The target is the chemotaxis protein CheW from Bacillales, possibly one domain of it. CheW is the adaptor that couples bacterial chemoreceptors to the kinase CheA.

Target sequence: MSEKAVVFKINEEDYGIPISFVISIEKIPETNPIPQLPSFVKGIVKVRDELLPAIDLEELLYGSQLNLNEISRMIVLKTDKLSIGLFVREAKEIIDIPAELLKKVALMGYKKTKFFSGVANLEKGLITMIDPDLLVESLENIDAIQEYVENYEMA

The binder is a small helical protein of 86 residues.

Starting binder sequence: NSEIEKFLVDIVIFVLPILMIYSKDGEKEAIKEGLIDLVRENADKLKRYRKISDDGDVDMVINFLLDRVKRYADDEEYEKIKKLLQ

Computed backbone of the complex, before any changes:
């Protein structure tokens, strides 16, 4: 029994997102800053006729803008509250995570890591799993981001 | 087994805030001290669990910790911490 996950790197740490949330993995698009939103929101992008915010995950987690290069990717995620594009340094691979190797996080976590859902212990190393629904719900100013996106074409 | 698994997950989860907050502030010395403190506080428990668990999960987490300490500590500090976990 296993779950497929996209594995990616942020600040030299490996993270995973269940593929059930993943719409696509794309090259980083050109974006325009939005002064009224937090700086980790790099712009609004269009993916498959849907508008969504592009989020710099390295900036969100570590406070430094991602240095984009040719291996950097945008992982497009469908979540309950708001679909988003996540900028990551490298989308390494899609892997199967056997259920016996995935250890769930207990209910208690730190405020900035409440969206970590588990740790997978693979021979290649440890992968910290992220729950995209919890990540999006935890974003600073998420209601303002959502409203901006919803009104984007009409403004 | 469940107790060991929860402890190992907690160790990994405790490392990430140390790296996230302090990296954002550019305080490499504070990151080093936070990691070293985490190891010192948990060394005896890690070594005990390694003896009673044969699945290699404890070794993987020890290596995870040591790799992060090595990024921030000098060689002498790293070797002291590595010895503490032996």
């Amino acid at each position: 029994m296993s779950e497929k996950a996209v594995v990616f790197k942020i600040n030299e740490e490996d993270y995973g997102i269940p593929i059930s949330f993943v719409i696509s993995i794309e090259k980083i698009p050109e974006t325009n800053p939005i002064p009224q939103l937090p700086s980790f929101v790099k712009g609004i992008v269009k993916v498959r006729d849907e508008l969504l915010p592009a989020i710099d995950l390295e900036e969100l987690l570590y406070g430094s803008q991602l240095n984009l290069n040719e291996i950097s990717r945008m992982i497009v995620l469908k979540t309950d509250k708001l679909s988003i594009g996540l900028f990551v340094r490298e989308a390494k691979e899609i892997i199967d995570i056997p259920a016996e190797l995935l250890k769930k996080v207990a209910l208690m976590g730190y405020k900035k890591t409440k969206f970590f859902s588990g740790v997978a212990n693979l021979e290649k190393g440890l992968i910290t799993m992220i729950d995209p629904d919890l990540l999006v719900e935890s974003l600073e100013n998420i209601d303002a981001i959502q409203e901006y996106v919803e009104n984007y074409e009409m403004a | 087994n469940s107790e060991i698994e929860k402890f190992l997950v907690d160790i990994v989860i405790f490392v990430l805030p140390i790296l996230m907050i302090y990296s954002k502030d550019g305080e490499k010395e504070a990151i080093k001290e936070g990691l070293i403190d985490l190891v010192r506080e948990n060394a005896d428990k890690l070594k005990r669990y390694r003896k009673i668990s044969d699945d290699g999960d404890v070794d993987m987490v020890i290596n995870f910790l040591l790799d992060r300490v090595k990024r921030y500590a000098d060689d002498e500090e790293y070797e002291k911490i590595k010895k503490l976990l032996q």

The site on the target is largely greasy, with charges around it. Leu60, Leu61 and Tyr62 come from a helix; Glu13, Tyr15, Lys103, Lys104, Val119, Asn121, Leu122, Leu126 and Thr128 come from strands; Val105, Tyr110, Lys112, Thr113 and Phe116 come from loops. The starting binder meets this surface with two helices. Helix 1 supplies most of the nonpolar side chains, from Val9 to Met20, along with Glu5, which forms a salt bridge with the target's Lys103. Helix 3 adds Asp57, Met60 and Phe64, plus Arg68 and Arg71, which both pair with the target's Glu13.

Every structure and binding effect described here is computed, not measured. A mutant becomes the new parent sequence only if it is predicted to improve on the current one; otherwise the next mutant is built on the same parent.

## Met20Ile

Met20 lies on helix 1 of the binder, where it covers the target's Leu61, Tyr62 and Phe116. The replacement keeps the position nonpolar but exchanges a long, flexible side chain for a shorter, branched one.

This mutant underperforms the parent sequence in silico. The model does not place Ile20 reliably, so its contacts cannot settle the reason; a shorter side chain may simply reach less of the target.

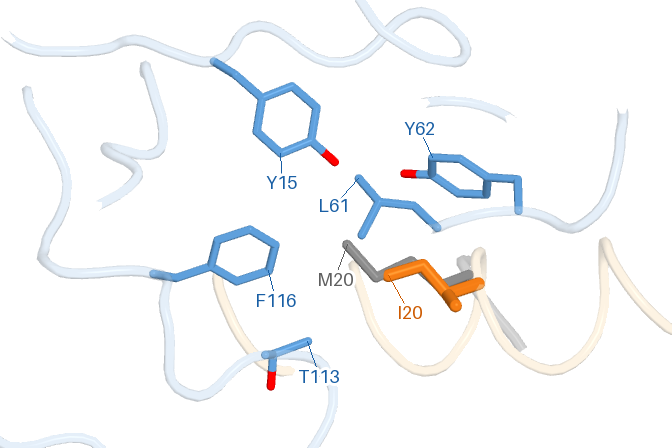
Met20Ile near the target's Tyr15, Leu61, Tyr62, Thr113 and Phe116, with the old side chain in gray, the new one in orange and target residues in blue. Dashes in these pictures mark polar contacts in a single prediction; the description keeps to bonds found in a majority of the models.

## Val9Ala with Leu19Pro

Both replacements fall on helix 1. In the parent, Val9 rests on the target's Lys103 and Val105, while Leu19 touches the target's Glu13.

The double mutant is expected to be a weaker binder. Neither new residue has a dependable position in the model, and the two effects cannot be separated. Alanine offers less nonpolar surface than valine, which may be part of the cost.

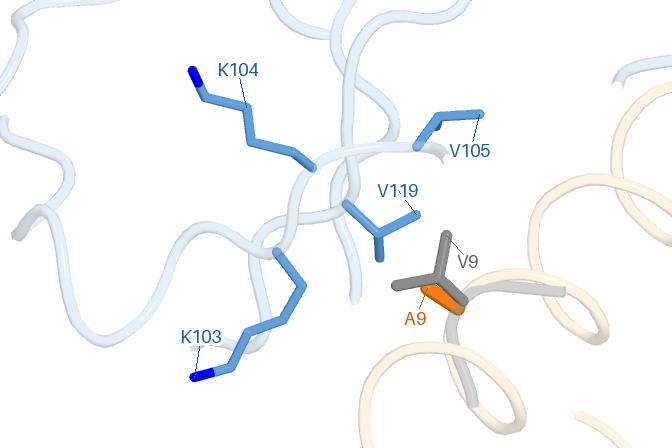
Val9Ala, laid onto the earlier design's pose, beside the target's Lys103, Lys104, Val105 and Val119.

## Ser2Lys

Ser2 sits in the loop before helix 1 and has no lasting contact with the target. The replacement puts a long, positively charged side chain there.

In silico, the mutant performs on a par with the parent sequence, which is kept. Lys2 finds no lasting partner on the target either, which fits the lack of effect.

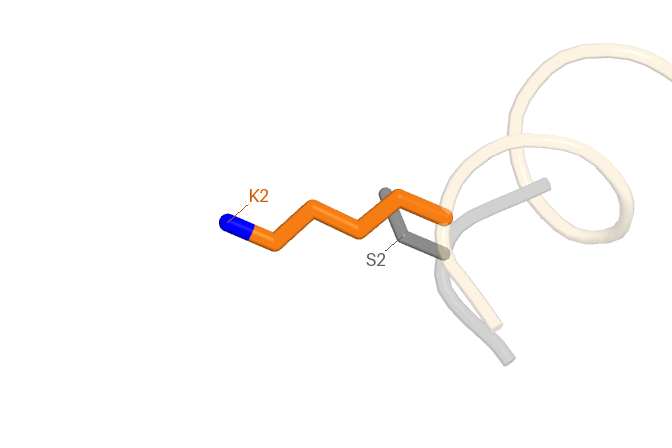
Ser2Lys in the binder's first loop, with no target residue close enough to be drawn.

## Met20Val with Val61Met

Met20 again covers the target's Leu61, Tyr62 and Phe116. Val61, on helix 3, makes no lasting contact with the target. One replacement shortens a side chain at the interface, and the other lengthens one beside it.

Together they give a mutant that is expected to bind less strongly than the parent. Neither new side chain is placed with confidence, so the loss cannot be assigned to one of them, although valine's smaller size at position 20 is a plausible contributor.

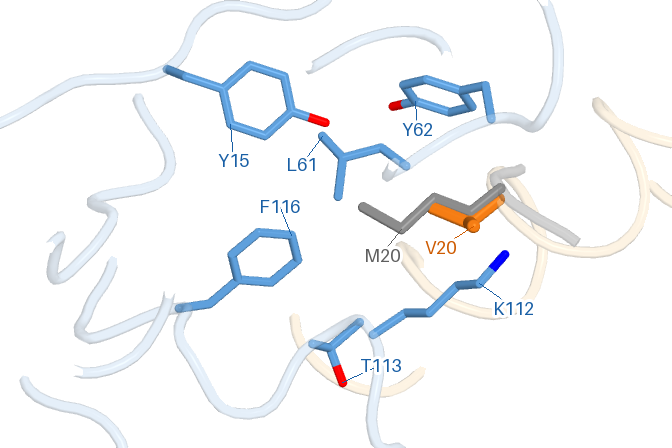
Met20Val near the target's Tyr15, Leu61, Tyr62, Lys112, Thr113 and Phe116.

## Pro17Leu

Pro17 is on helix 1, against the target's Tyr110 and Thr113. Leucine is also nonpolar, but larger and more flexible.

The mutant outperforms the parent sequence in silico by a wide margin, and Leu17 is carried forward. It touches the same two target residues as proline did, while the binder's Met60 shifts from the target's Leu126 to Leu122. The list of contacts hardly accounts for so large a gain; a bigger greasy side chain covering Tyr110 more fully is one likely reason.

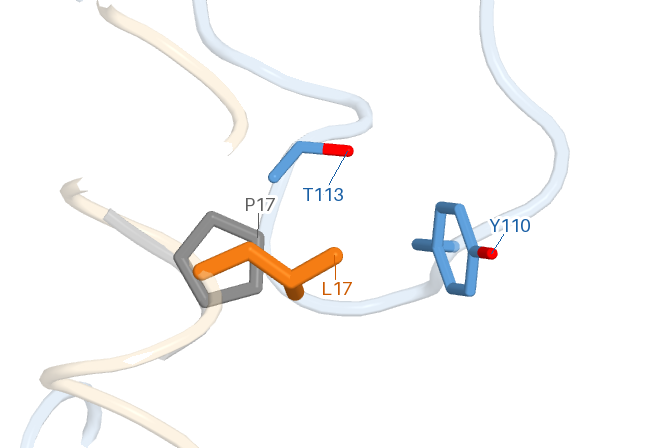
Pro17Leu beside the target's Tyr110 and Thr113.

## Leu16Tyr with Leu19Val

Leu16 touches the target's Glu13 and Thr128, and Leu19 also touches Glu13. The first replacement brings in a large aromatic side chain with a hydroxyl group; the second trims a leucine to valine.

This pair is expected to be a much weaker binder than the parent sequence. The model gives no trustworthy position for either new residue. Tyrosine may be too bulky for the space leucine occupies, but the pair does not show which replacement does the harm.

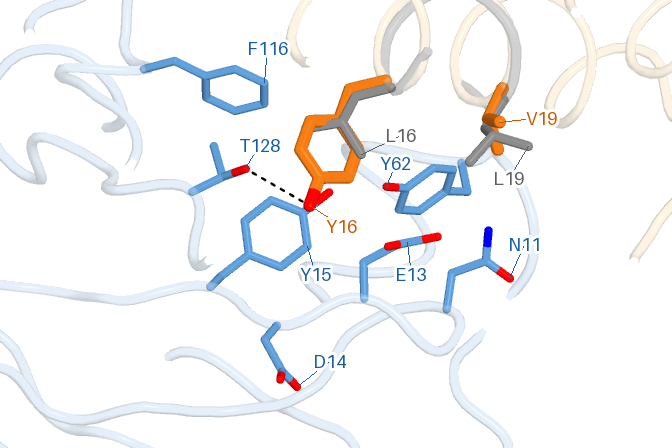
Leu16Tyr and Leu19Val near the target's Asn11, Glu13, Asp14, Tyr15, Tyr62, Phe116 and Thr128.

## Leu19Phe

Here Leu19, which rests on the target's Glu13, is replaced alone, by a larger aromatic residue.

The mutant underperforms in silico, and leucine stays. Phe19 leaves Glu13 and sits against the target's Tyr62 instead. An aromatic neighbor might look like a good match, yet the prediction does not reward it; the added bulk is the likelier problem.

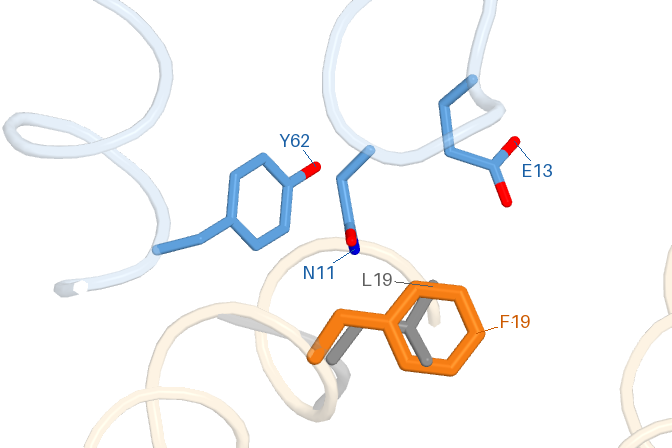
Leu19Phe near the target's Asn11, Glu13 and Tyr62.

## Val9Trp

In the current parent, Val9 contacts the target's Lys103, Val105 and Val119. Tryptophan is far larger and brings a broad aromatic surface.

The mutant is predicted to bind far more weakly. Trp9 keeps Lys103 and Val119 and reaches Leu126, but loses Val105. Around it, the binder's Glu5 no longer rests on Lys103, Val12 leaves Val119, and Met60 moves from Leu122 to Leu126. The likely reason is size: the large ring seems to displace neighbors that were already well placed.

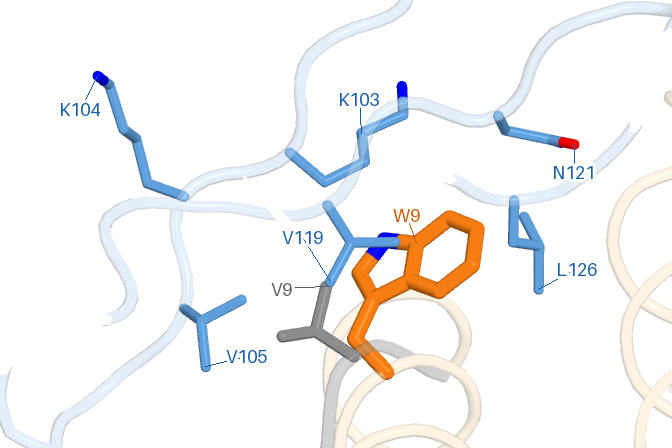
Val9Trp near the target's Lys103, Lys104, Val105, Val119, Asn121 and Leu126.

## Glu5Asp

Glu5, near the start of helix 1, rests on the target's Lys103 and forms a salt bridge with it. Aspartate has the same negative charge on a shorter side chain.

There is no real difference from the parent sequence in silico, and Glu5 is retained. Asp5 keeps both the contact and the salt bridge, so the preserved charge probably explains the even result.

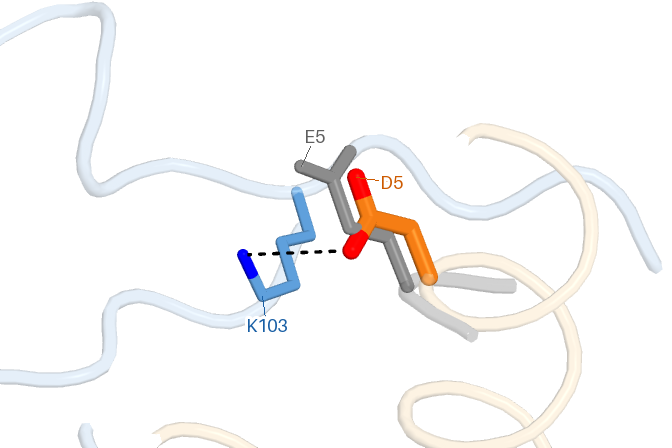
Glu5Asp beside the target's Lys103.

## Asp57Phe

Asp57 is on helix 3 and makes a hydrogen bond to the target's Asn121. Phenylalanine gives up that bond, and the negative charge, for a large nonpolar ring.

This mutant outperforms its parent in silico and becomes the new parent sequence. Phe57 lies against the target's Lys103 and Asn121, while Met60 returns from Leu122 to Leu126. The ring's larger nonpolar surface probably outweighs the lost hydrogen bond.

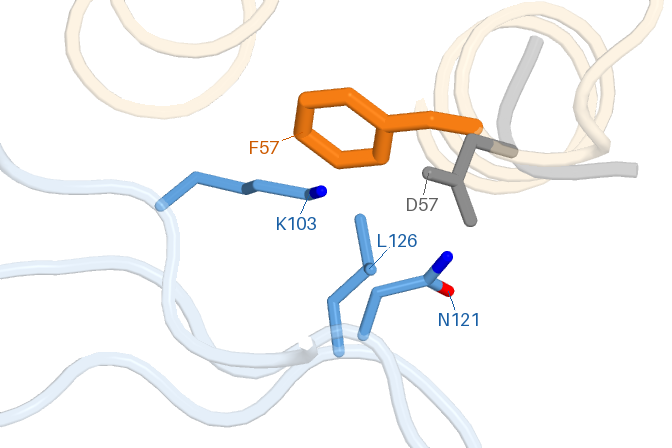
Asp57Phe near the target's Lys103, Asn121 and Leu126.

## Leu19Ile

Leu19 still touches the target's Glu13. Isoleucine has the same number of carbon atoms, branched differently.

The mutant matches the parent sequence in silico, so Leu19 remains. Ile19 moves from Glu13 to the target's Tyr62, the same exchange seen with Phe19, which suggests that the exchange alone is not what makes phenylalanine costly. Two side-chain hydrogen bonds also appear, from the binder's Lys24 to the backbone of Leu60 and from Arg71 to the backbone of Glu12, without a visible benefit.

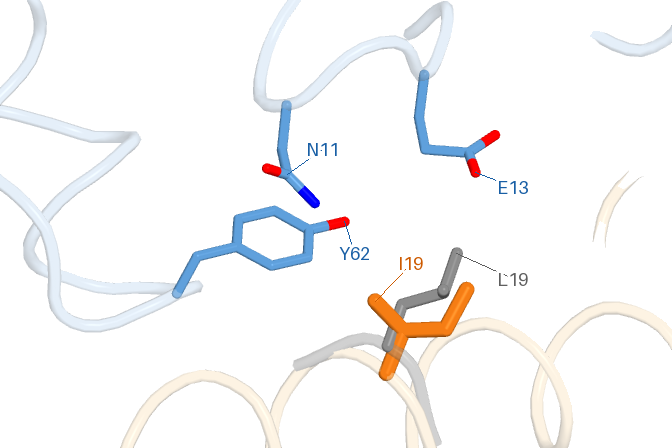
Leu19Ile near the target's Asn11, Glu13 and Tyr62.

## Leu16Tyr with Arg68Glu

Leu16 now covers the target's Glu13, Phe116 and Thr128. On helix 3, Arg68 forms a salt bridge with the same Glu13. The second replacement reverses that charge.

The double mutant is expected to be a far weaker binder. Neither new residue is modelled reliably. Glu68 would put a negative charge where a positive one pairs with Glu13, a likely penalty, but its share cannot be separated from that of Tyr16.

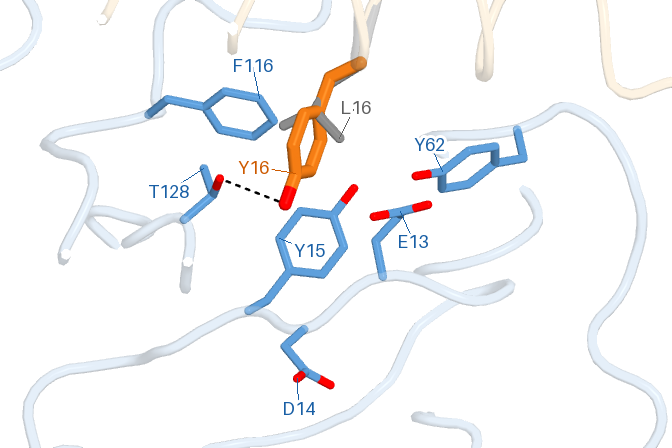
Leu16Tyr near the target's Glu13, Asp14, Tyr15, Tyr62, Phe116 and Thr128.

## Asp10Ser

Asp10 is on helix 1 and only grazes the target's Met108. Serine is smaller and uncharged.

Predicted performance is essentially unchanged, and the parent sequence stands. Ser10 has no lasting contact with the target, while the binder's Phe14 picks up Met108. The original contact was marginal, so little was there to lose.

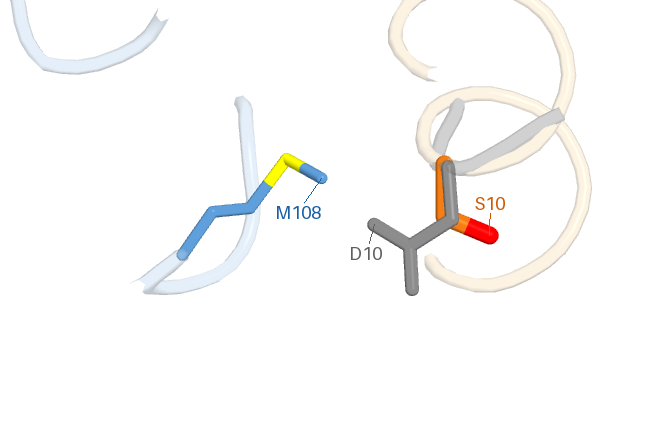
Asp10Ser near the target's Met108.

## Ser23Leu with Phe57Leu

Ser23, toward the end of helix 1, touches the target's Tyr62. Phe57 covers the target's Lys103 and Asn121. Both become leucine, which enlarges one side chain and removes the aromatic ring from the other.

In silico, the pair underperforms the parent sequence badly. Neither leucine has a dependable position, so the contacts do not explain the result. Losing the larger ring at position 57 may contribute, but nothing here isolates it from Ser23Leu.

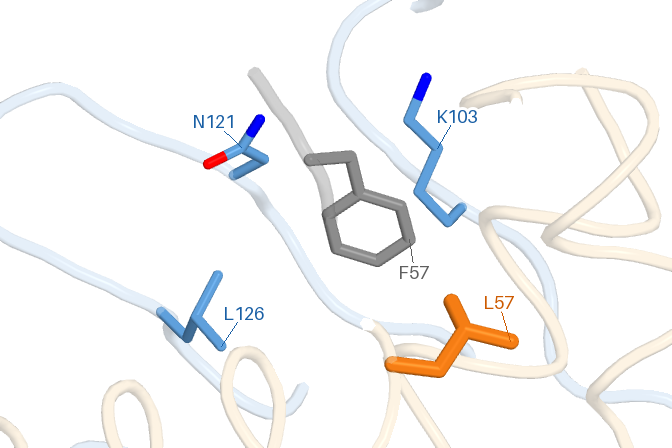
Phe57Leu, laid onto the earlier design's pose, near the target's Lys103, Asn121 and Leu126.

## Met20Ile on the current parent

The replacement is one already seen, now made alongside Leu17 and Phe57. Met20 still covers the target's Leu61, Tyr62 and Phe116.

This time the mutant is predicted to bind about as well as the parent sequence, and Met20 is kept. Ile20 holds Tyr62 and Phe116 but loses Leu61, as might be expected of a shorter side chain, and Lys24 gains a hydrogen bond to the backbone of Leu60. The contacts do not show why the earlier penalty is absent.

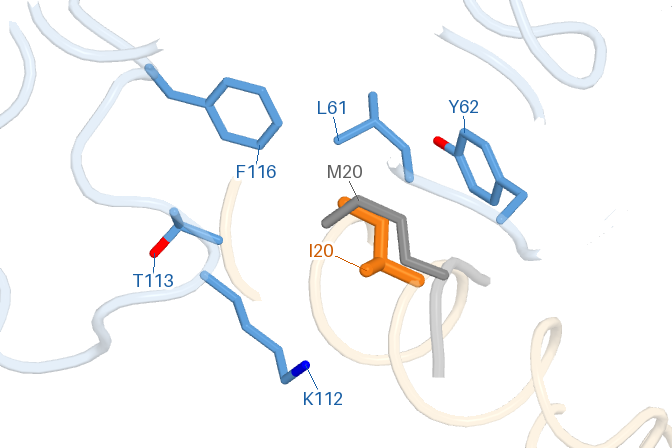
Met20Ile near the target's Leu61, Tyr62, Lys112, Thr113 and Phe116.

## Lys6Asp with Met60Asn

Lys6, on helix 1, has no lasting contact with the target. Met60, on helix 3, rests on the target's Gly125 and Leu126. One replacement reverses a charge, and the other turns a long nonpolar side chain into a short polar one.

The double mutant is expected to be a stronger binder and becomes the parent sequence. Asn60 makes hydrogen bonds to Asn121 and to the backbone of Leu122, and still touches Leu126. Asp6 comes only marginally near Lys104, while the binder's Asn1 now rests on Lys103 and Lys104 and bonds to the backbone of Lys104. Asn60's polar match is a likely contributor, though the two replacements are not tested apart.

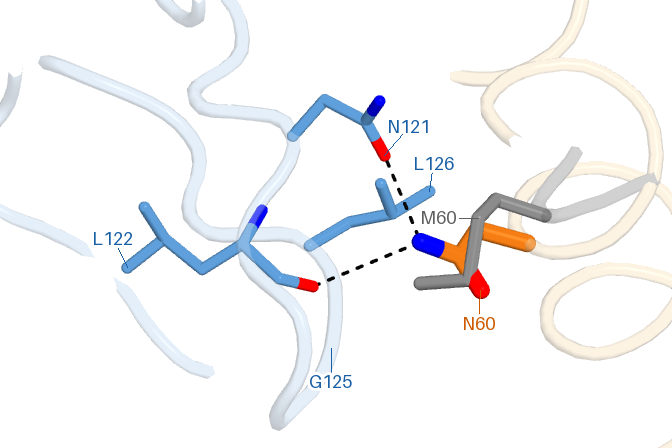
Met60Asn near the target's Asn121, Leu122, Gly125 and Leu126.

## Phe64Ile

Phe64, on helix 3, sits against the target's Leu126. Isoleucine is nonpolar too, but smaller and not aromatic.

The mutant is predicted to be a weaker binder than the parent. Ile64 has only a slight contact with Leu126, Asn1 loses Lys104, and Arg68 gains a contact with Glu13 that does not make up the difference. The smaller side chain probably covers too little of Leu126.

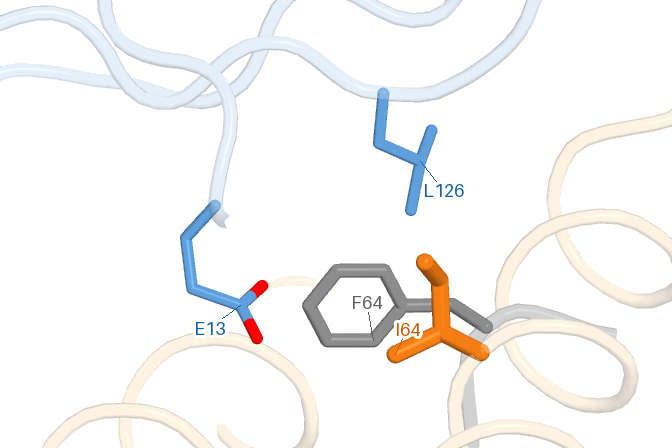
Phe64Ile near the target's Glu13 and Leu126.

## Tyr72Phe

Tyr72 is on helix 3 and has no lasting contact with the target. The replacement removes only its hydroxyl group.

In silico, the mutant and the parent sequence come out level, so Tyr72 stays. Phe72 does not reach the target either. Arg71 gains a hydrogen bond to the backbone of Glu12 and Ile21 loses its contact with Lys112, with no net effect in the prediction.

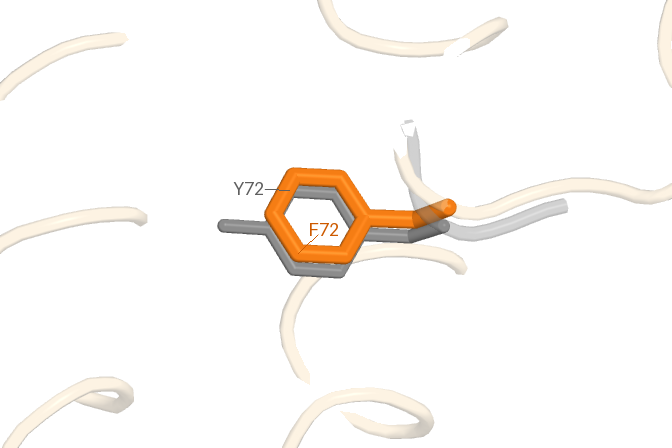
Tyr72Phe on helix 3, with no target residue close enough to be drawn.

## The final design

The best design is therefore the mutant with Lys6Asp and Met60Asn, built on Pro17Leu and Asp57Phe. It is expected to be a far stronger binder than the starting sequence.

Final binder sequence: NSEIEDFLVDIVIFVLLILMIYSKDGEKEAIKEGLIDLVRENADKLKRYRKISDDGFVDNVINFLLDRVKRYADDEEYEKIKKLLQ

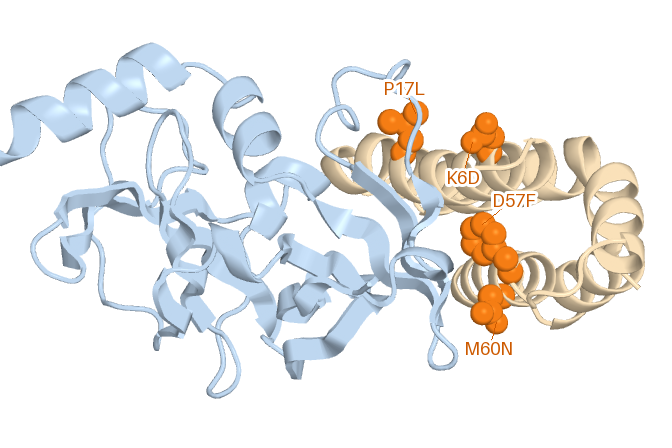
The whole final complex, with the target in pale blue, the binder in pale orange and the side chains that differ from the start as orange spheres.

## What this target wants from a binder

The predictions favor a nonpolar ridge on helix 1. Position 17 gives the clearest lesson: leucine against Tyr110 and Thr113 is much preferred to proline. Position 9 suits valine; tryptophan is far too disruptive, and alanine appears only in a losing pair. Position 19 accepts leucine or isoleucine but not phenylalanine. At position 20, methionine is the safe choice, with isoleucine costly in one parent and neutral in another. Leucine at position 16 is best left alone, since tyrosine fails in both pairs that contain it, though never tested by itself.

On helix 3, the predictions favor aromatic side chains at two positions: Phe57, over Lys103 and Asn121, and Phe64, against Leu126. Asn60 between them looks useful for its hydrogen bonds to Asn121 and the backbone of Leu122, but it shares its credit with Asp6.

Charge should complement the target. A negative residue at position 5, glutamate or aspartate, suits Lys103, and arginines at 68 and 71 suit Glu13. Reversing the charge at 68 looks unwise, although it is tested only together with Tyr16. Positions 2, 10 and 72 have little or no contact with the target, and the replacements tried there change nothing noticeable.

The broad pattern is to fill the greasy surface with side chains of the right size, not the largest available, and to place polar or charged groups where the target offers a partner.